Changing a minibinder against a hagfish acetyltransferase-like protein

We began with a 73-residue minibinder that rested three helices and a loop against its target, the thialysine N-epsilon-acetyltransferase-like protein of Myxine glutinosa. All structures and binding effects here were computed, and experiments might tell a different story.

Target sequence: MAEVHIREALVGDCKDIFRMVKELAQFHKMEVIWSNEETIKQDGFGAHPTFKCIVAELPPESKSADGHTLVALALYSYMYSTWKGPIVFLDSLYVDSEFRGKGIGKALLRKVCKMTLQEGCTFMRWFAVAWNKAATNFYLKEGAQDLTIKDDEHSFGFSQAAMEAMAEHSEKRLVTNVS

Starting design: GEKFISAEEFDEILENMGVYNGLYDEPVPLKEFIKILEDTAEYIEPRLENERLAEIYKKAKEMIPILRKLNNQ

The predicted pose of the binder on its target:
Amino acid sequence: MAEVHIREALVGDCKDIFRMVKELAQFHKMEVIWSNEETIKQDGFGAHPTFKCIVAELPPESKSADGHTLVALALYSYMYSTWKGPIVFLDSLYVDSEFRGKGIGKALLRKVCKMTLQEGCTFMRWFAVAWNKAATNFYLKEGAQDLTIKDDEHSFGFSQAAMEAMAEHSEKRLVTNVS
Amino acid sequence: GEKFISAEEFDEILENMGVYNGLYDEPVPLKEFIKILEDTAEYIEPRLENERLAEIYKKAKEMIPILRKLNNQ
């Protein structure tokens, strides 16, 4: 394994977190619409954090070829399931291209599992693009279950516009008057 | 007899094809790598209108015979 230190992210890391989020999105040919340094600071380290992040940090006085000391991250959040209790949603797992193939990604995954088990979580889930058979092969070999197959469910969502349309009529009071 | 590729070279080849994977930390059997690429190409084949996927497909189809030849030496 490469010589790195895996630790919880601090608010001072937000610039590096945003850089790595952008790099992951760019690699997947995706546009980063929401995230920037300020939204990461607020959403991860503000009054009501909605995600957690761990990072891989190079030894003191070491830097990547591009001058960075943080070279990997795992970004995750929590969900609640009435069937499984508290669960972990793994949003992003990223390793700088210079440091790939060295076990850092697997080490990040192990650390998230350890930390969240200690917090009482009993299940972790994530998405993987269906055409990336290398990643899905790795997950299956490590004991993951393909929930798309196992659960026999559709995945649905509303865009913001659909949420707004659905909510349009909820502004009226439908409860009995209680005085 | 079974032939292997290092995890680092495996990830490098995948990255050059546009496939992210920083997960492997042990040598990968060449037979397994070939199967991964075959499965990837098979999944992409009905979806070639997507330019990114078409590029991955092309590179996988180019790499498979190279790996098969190496595996059979």
């Amino acid at each position: 394994m490469a010589e790195v230190h895996i630790r919880e992210a601090l608010v001072g890391d937000c610039k590096d977190i945003f850089r790595m989020v952008k790099e992951l999105a760019q690699f997947h040919k995706m546009e980063v619409i929401w995230s920037n340094e300020e939204t990461i600071k607020q959403d991860g380290f503000g009054a009501h954090p909605t995600f957690k992040c761990i990072v891989a940090e190079l030894p003191p006085e070491s830097k990547s070829a591009d001058g960075h000391t943080l070279v990997a991250l795992a970004l995750y959040s929590y969900m609640y399931s009435t069937w499984k209790g508290p669960i972990v949603f793994l949003d992003s797992l990223y390793v700088d291209s210079e440091f790939r193939g060295k076990g850092i990604g697997k080490a990040l995954l192990r650390k998230v599992c350890k930390m969240t088990l200690q917090e009482g979580c009993t299940f972790m889930r994530w998405f993987a693009v269906a055409w990336n058979k290398a990643a899905t092969n790795f997950y299956l070999k490590e004991g993951a279950q393909d929930l798309t197959i196992k659960d026999d469910e559709h995945s649905f969502g509303f865009s913001q516009a659909a949420m707004e349309a659905m909510a349009e009529h909820s502004e009226k009071r439908l409860v009995t008057n209680v005085s | 007899g079974e032939k292997f590729i290092s995890a680092e070279e495996f990830d490098e080849i995948l990255e050059n094809m546009g496939v992210y994977n920083g997960l492997y930390d042990e040598p990968v059997p060449l037979k397994e790598f070939i199967k991964i690429l075959e499965d990837t190409a098979e999944y992409i084949e009905p979806r070639l209108e997507n330019e990114r996927l078409a590029e991955i497909y092309k590179k996988a189809k180019e790499m498979i015979p190279i790996l098969r030849k190496l595996n059979n030496q």

The binder's first helix offered acidic side chains to target R100 and K102. The following loop set Y20 against target F27 and Y94, and L23 against target F138 and Y139. The second helix ran along target K133, A134 and N137, while the third met target H28, K29 and W131. This design was the current lead until a mutant scored above it.

The first mutant changed E to V at position 15, L to A at position 23 and I to S at position 36, and scored far below the start. No reliable pose emerged. Binder E15 had paired with target R100, L23 had lain against aromatic rings, and I36 against the target helix bearing A134. Any of those losses could have mattered.

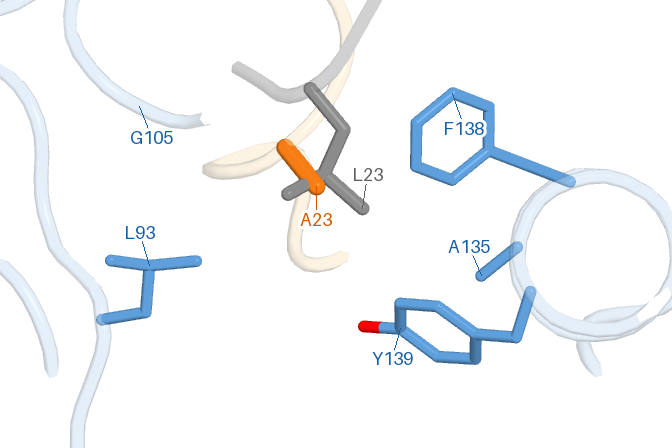
L to A at position 23, with the old side chain gray, the new one orange, and target residues including F138 and Y139 blue. In every panel, a dashed line is a polar contact in that particular model; the discussion ignores those that don't recur across predictions.

Changing D to E at position 25 and Y to H at position 43 was predicted to be harmless, but brought no gain and was not kept. The longer loop acid preserved the salt bridge to target K106, and histidine in the second helix touched target A130, W131 and K133, as tyrosine had.

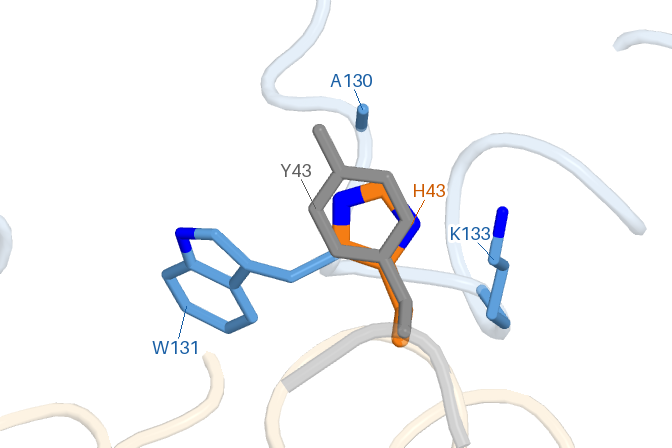
Y to H at position 43, beside target A130, W131 and K133.

With E to L at position 32, T to K at position 40 and R to N at position 52, the modelled interaction got far weaker. The binder could not be placed with confidence. Its E32 had formed a salt bridge with target K141, T40 had touched target K133, and R52 had hydrogen-bonded to target F27 and H28. Lost pairing or repulsion between lysines was plausible, but neither was isolated.

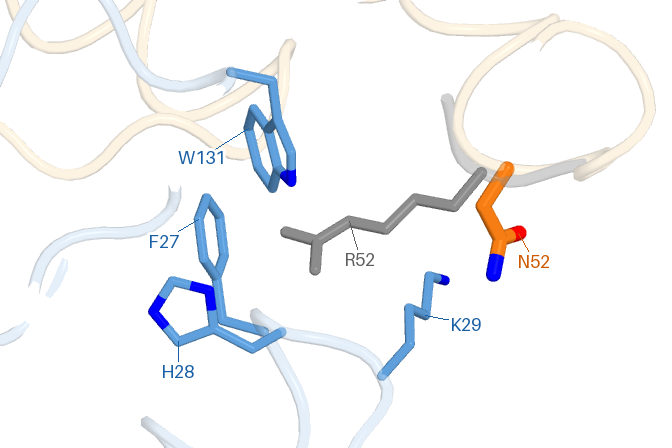
R to N at position 52, laid onto the earlier pose near target F27, H28, K29 and W131.

On its own, I to N at position 36 was predicted to be very harmful. Isoleucine had packed against target K133, A134 and N137, and the mutant had no dependable pose. Asparagine is similar in size but polar, so this spot on the second helix probably needed a hydrophobic side chain.

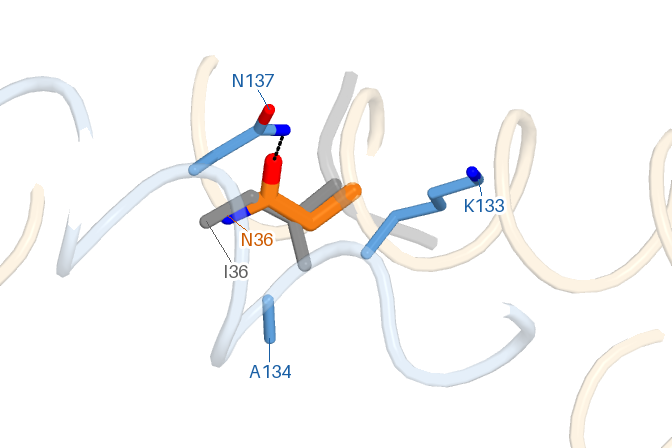
I to N at position 36, facing target K133, A134 and N137.

Next came D to E at position 11 with R to Q at position 52, which scored above the start and became the current lead. Binder residue 11 traded its contact and backbone hydrogen bond with target G101 for packing against target R100. Glutamine in the third helix kept only target K29, giving up arginine's hydrogen bonds. Elsewhere, binder L14, Y20 and N21 gained packing, while L23 lost some. A better overall fit may have outweighed the losses, though neither change could be credited alone.

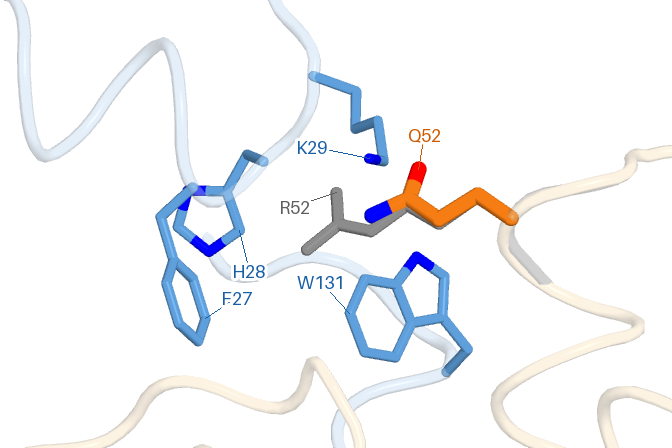
R to Q at position 52, with target F27, H28, K29 and W131.

E to R at position 15 weakened the modelled interaction. The first-helix glutamate had touched target F27 and formed a salt bridge with target R100, whereas arginine touched only target S97. Reversing the charge probably turned attraction into repulsion.

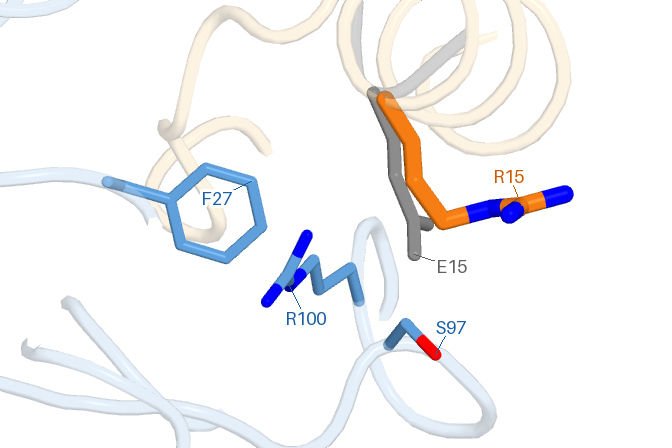
E to R at position 15, near target F27, S97 and R100.

A mutant combining E to V at position 11, V to E at position 19 and Y to K at position 24 scored far below the current lead. Its placement was uncertain. The original residues had contacted target R100, W131 and F138 respectively, with the tyrosine also hydrogen-bonding to target A134 and N137. Putting charges against aromatic surfaces was one possible cause.

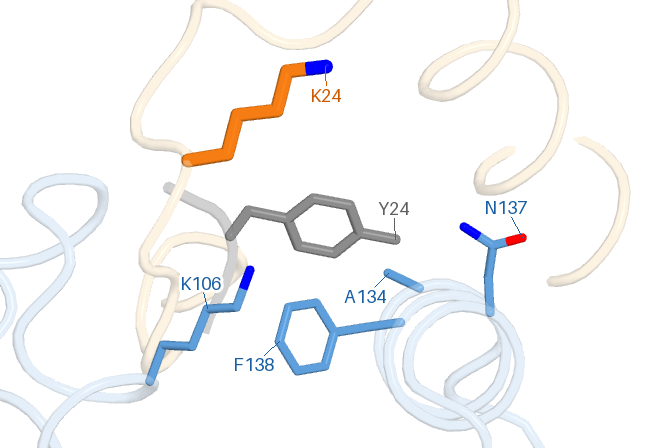
Y to K at position 24, laid onto the earlier pose beside target K106, A134, N137 and F138.

N to V at position 21 was predicted to be helpful, and it was carried forward. The loop asparagine had rested on target A135, yet valine only grazed target N132, A134 and A135. The benefit may have been indirect: binder E11 gained a hydrogen bond to the target G101 backbone and binder L23 returned to target A135, although binder L14 and T40 lost contacts.

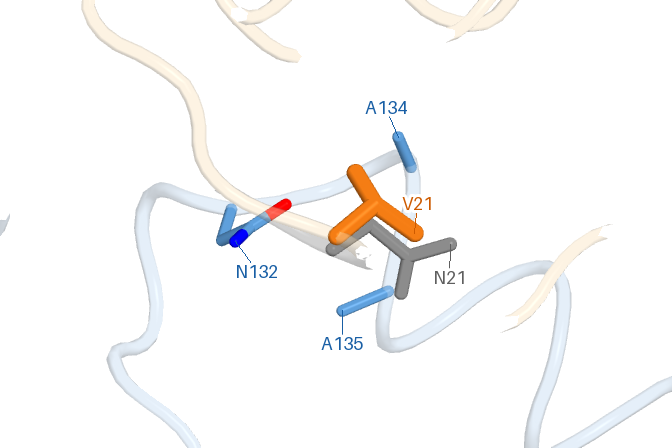
N to V at position 21, near target N132, A134 and A135.

L to I at position 30 left the modelled interaction about the same, so the current lead stayed. Neither side chain made lasting contact with the target from this part of the second helix.

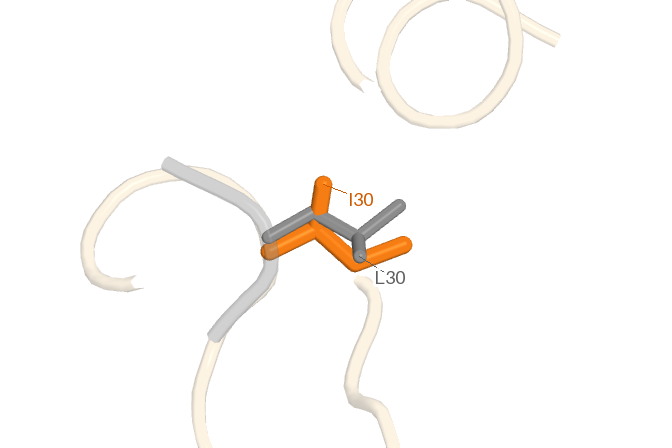
L to I at position 30, with no target residue close enough to draw.

E to K at position 12 scored about level with the current lead and was not adopted. Neither residue engaged the target steadily, which probably explained why the first helix tolerated a charge reversal here.

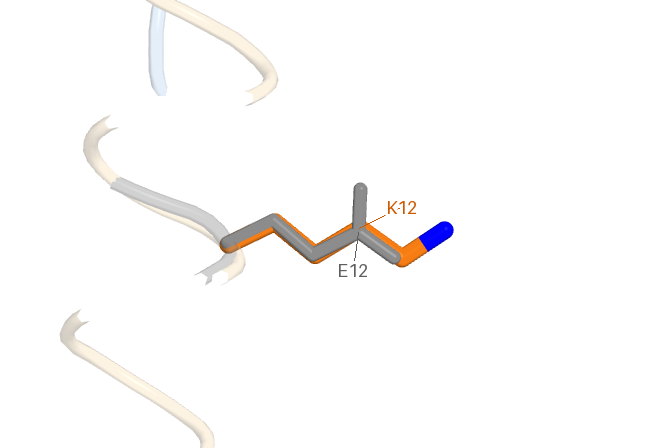
E to K at position 12, with no target residue within drawing range.

When E to K at position 12 was joined by E to D at position 15 and M to Q at position 63, the modelled interaction got stronger, and all three entered the current lead. The shorter acid kept the salt bridge to target R100 but left target F27. Binder residues 12 and 63, the latter in the third helix, had no steady target contact before or after. Binder L14 and V21 settled against target A134, while binder E11 lost its backbone hydrogen bond. Since the lysine alone had made little difference, the gain probably involved one or both of its companions.

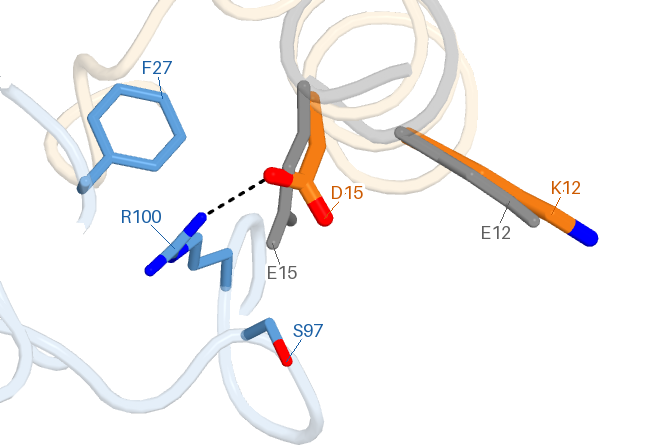
E to D at position 15 and E to K at position 12, with target F27, S97 and R100.

E to N at position 11 was predicted to be harmful. Asparagine still touched target R100 but no longer reached target G101, and binder L14 and I36 lost some packing. Removing a negative charge beside an arginine may have contributed.

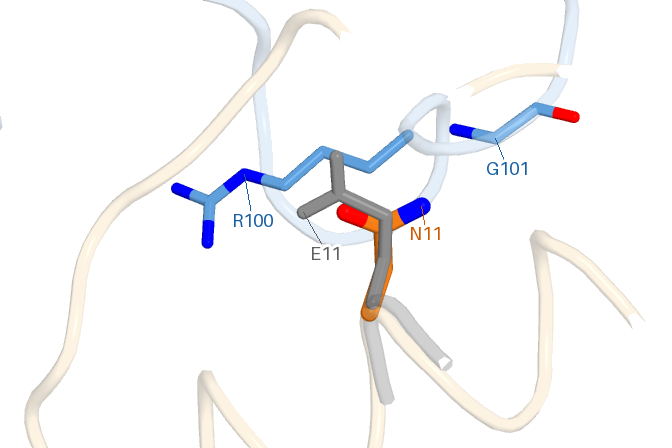
E to N at position 11, beside target R100 and G101.

The mutant with L to S at position 23 scored below the current lead. Leucine had extended from the loop to target L93, G105, F138 and Y139, and serine retained only G105 and F138. The small polar side chain probably left a hydrophobic pocket underfilled.

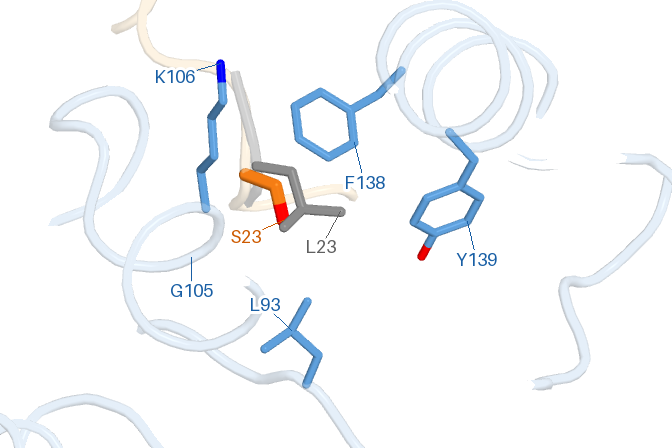
L to S at position 23, among target L93, G105, K106, F138 and Y139.

Together, E to S at position 11, V to I at position 21 and D to E at position 25 made the modelled interaction weaker. Serine lost target G101 and isoleucine lost target A134, although glutamate added a salt bridge to target R110. That glutamate had been tolerated earlier, which cast suspicion on the other two changes without separating them.

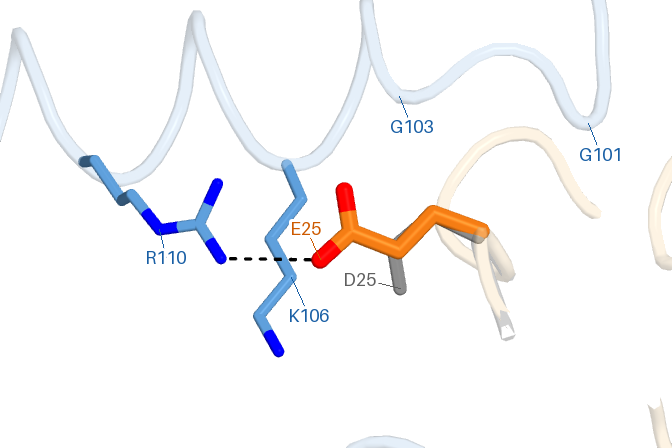
D to E at position 25, with target G101, G103, K106 and R110.

E to I at position 11, L to I at position 14 and Q to N at position 52 were jointly predicted to be very harmful. Binder residue 11 kept target R100 but lost G101, residue 14 now scarcely reached target A134, and residue 52 still met target K29. These modest shifts did not fully explain so large a drop. Two new beta-branched residues might have strained the first helix.

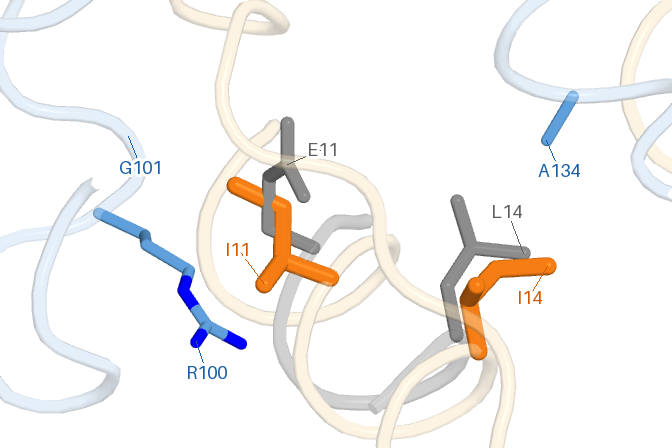
E to I at position 11 and L to I at position 14, near target R100, G101 and A134.

Y to F at position 20 was predicted to be harmless, and the current lead kept its tyrosine. Removing the hydroxyl cost hydrogen bonds to the backbone of target L93 and V95, but the ring stayed against target L24, F27, Y94 and R100. Ring packing apparently mattered more than those bonds.

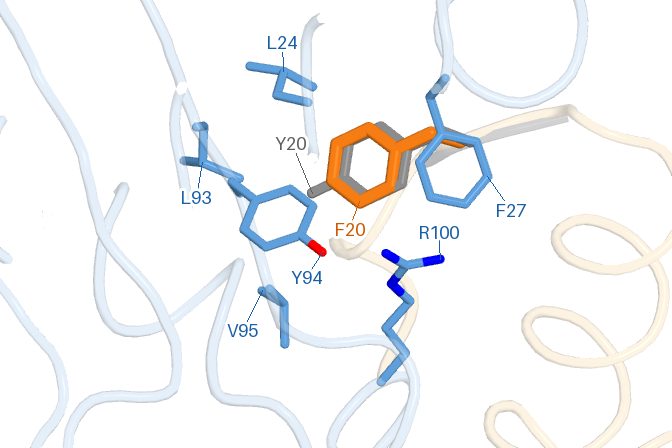
Y to F at position 20, among target L24, F27, L93, Y94, V95 and R100.

Pairing A to R at position 7 with I to S at position 36 gave a mutant that scored far below the current lead. It had no trustworthy pose. The first-helix alanine had sat against target G101, where arginine might have been too bulky. Serine also replaced the hydrophobic contact with target K133, A134 and N137, echoing the earlier asparagine mutant.

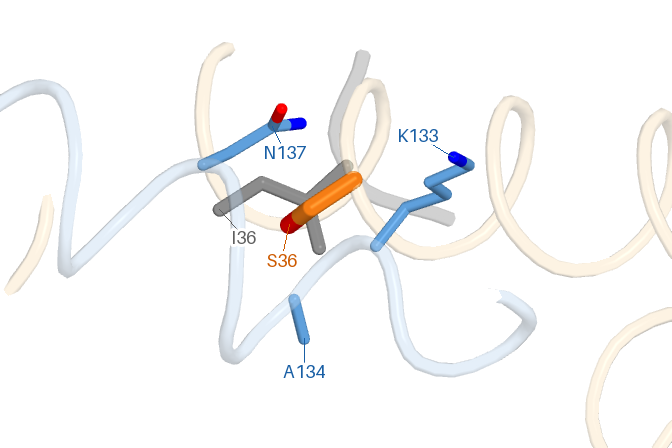
I to S at position 36, facing target K133, A134 and N137.

After A to H at position 7, the modelled interaction got weaker. Histidine kept the contact with target G101 and added a hydrogen bond to its backbone, and further hydrogen bonds appeared elsewhere. However, binder E11, V21 and L23 lost packing against target R100, A135 and L93 respectively. The larger residue may have nudged the binder out of its closer fit.

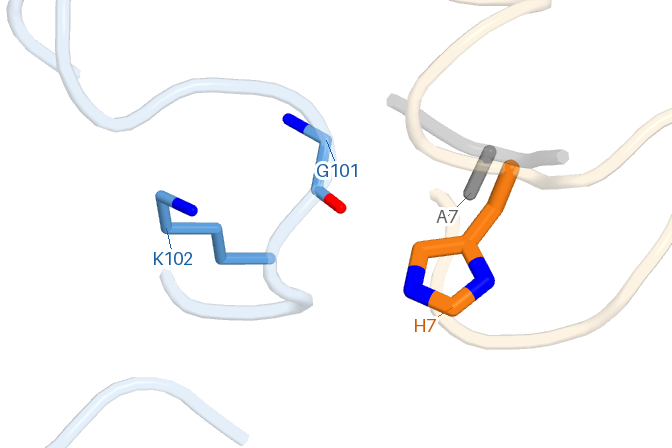
A to H at position 7, beside target G101 and K102.

The best design overall carried E11, K12, D15, V21, Q52 and Q63 as its changes. It scored far above the start, and its interface was predicted with confidence.

Final design: GEKFISAEEFEKILDNMGVYVGLYDEPVPLKEFIKILEDTAEYIEPRLENEQLAEIYKKAKEQIPILRKLNNQ

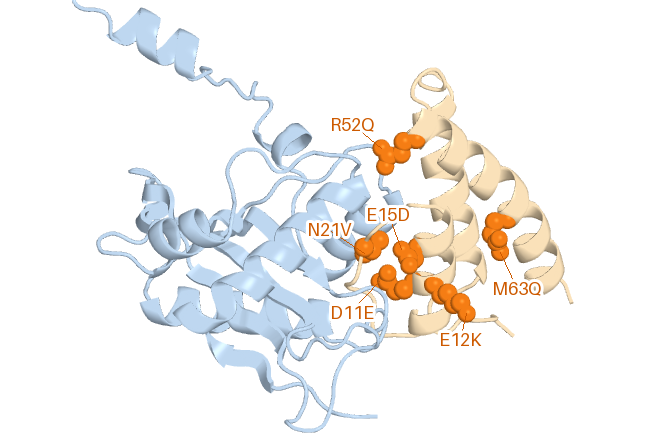
The whole final complex, with the target pale blue, the binder pale orange, and side chains that differ from the start as orange spheres.

What, then, did this target want? The predictions favored hydrophobic packing from the binder's loop and second helix: isoleucine at position 36 against target K133, A134 and N137, leucine at 23 among target L93, F138 and Y139, and either tyrosine or phenylalanine at 20. Valine was preferred to asparagine at 21. Facing target R100, they favored acids, with glutamate at 11 and aspartate or glutamate at 15, and a small residue at 7 beside target G101. Binder V19, Y24 and E32 also held the modelled interface, though they were changed only in combinations.

The predictions argued against small polar residues at 23 and 36, bulk at 7, loss of the acid at 11 and positive charge at 15. Extra hydrogen bonds or salt bridges did not ensure stronger predicted binding when packing was lost along the way.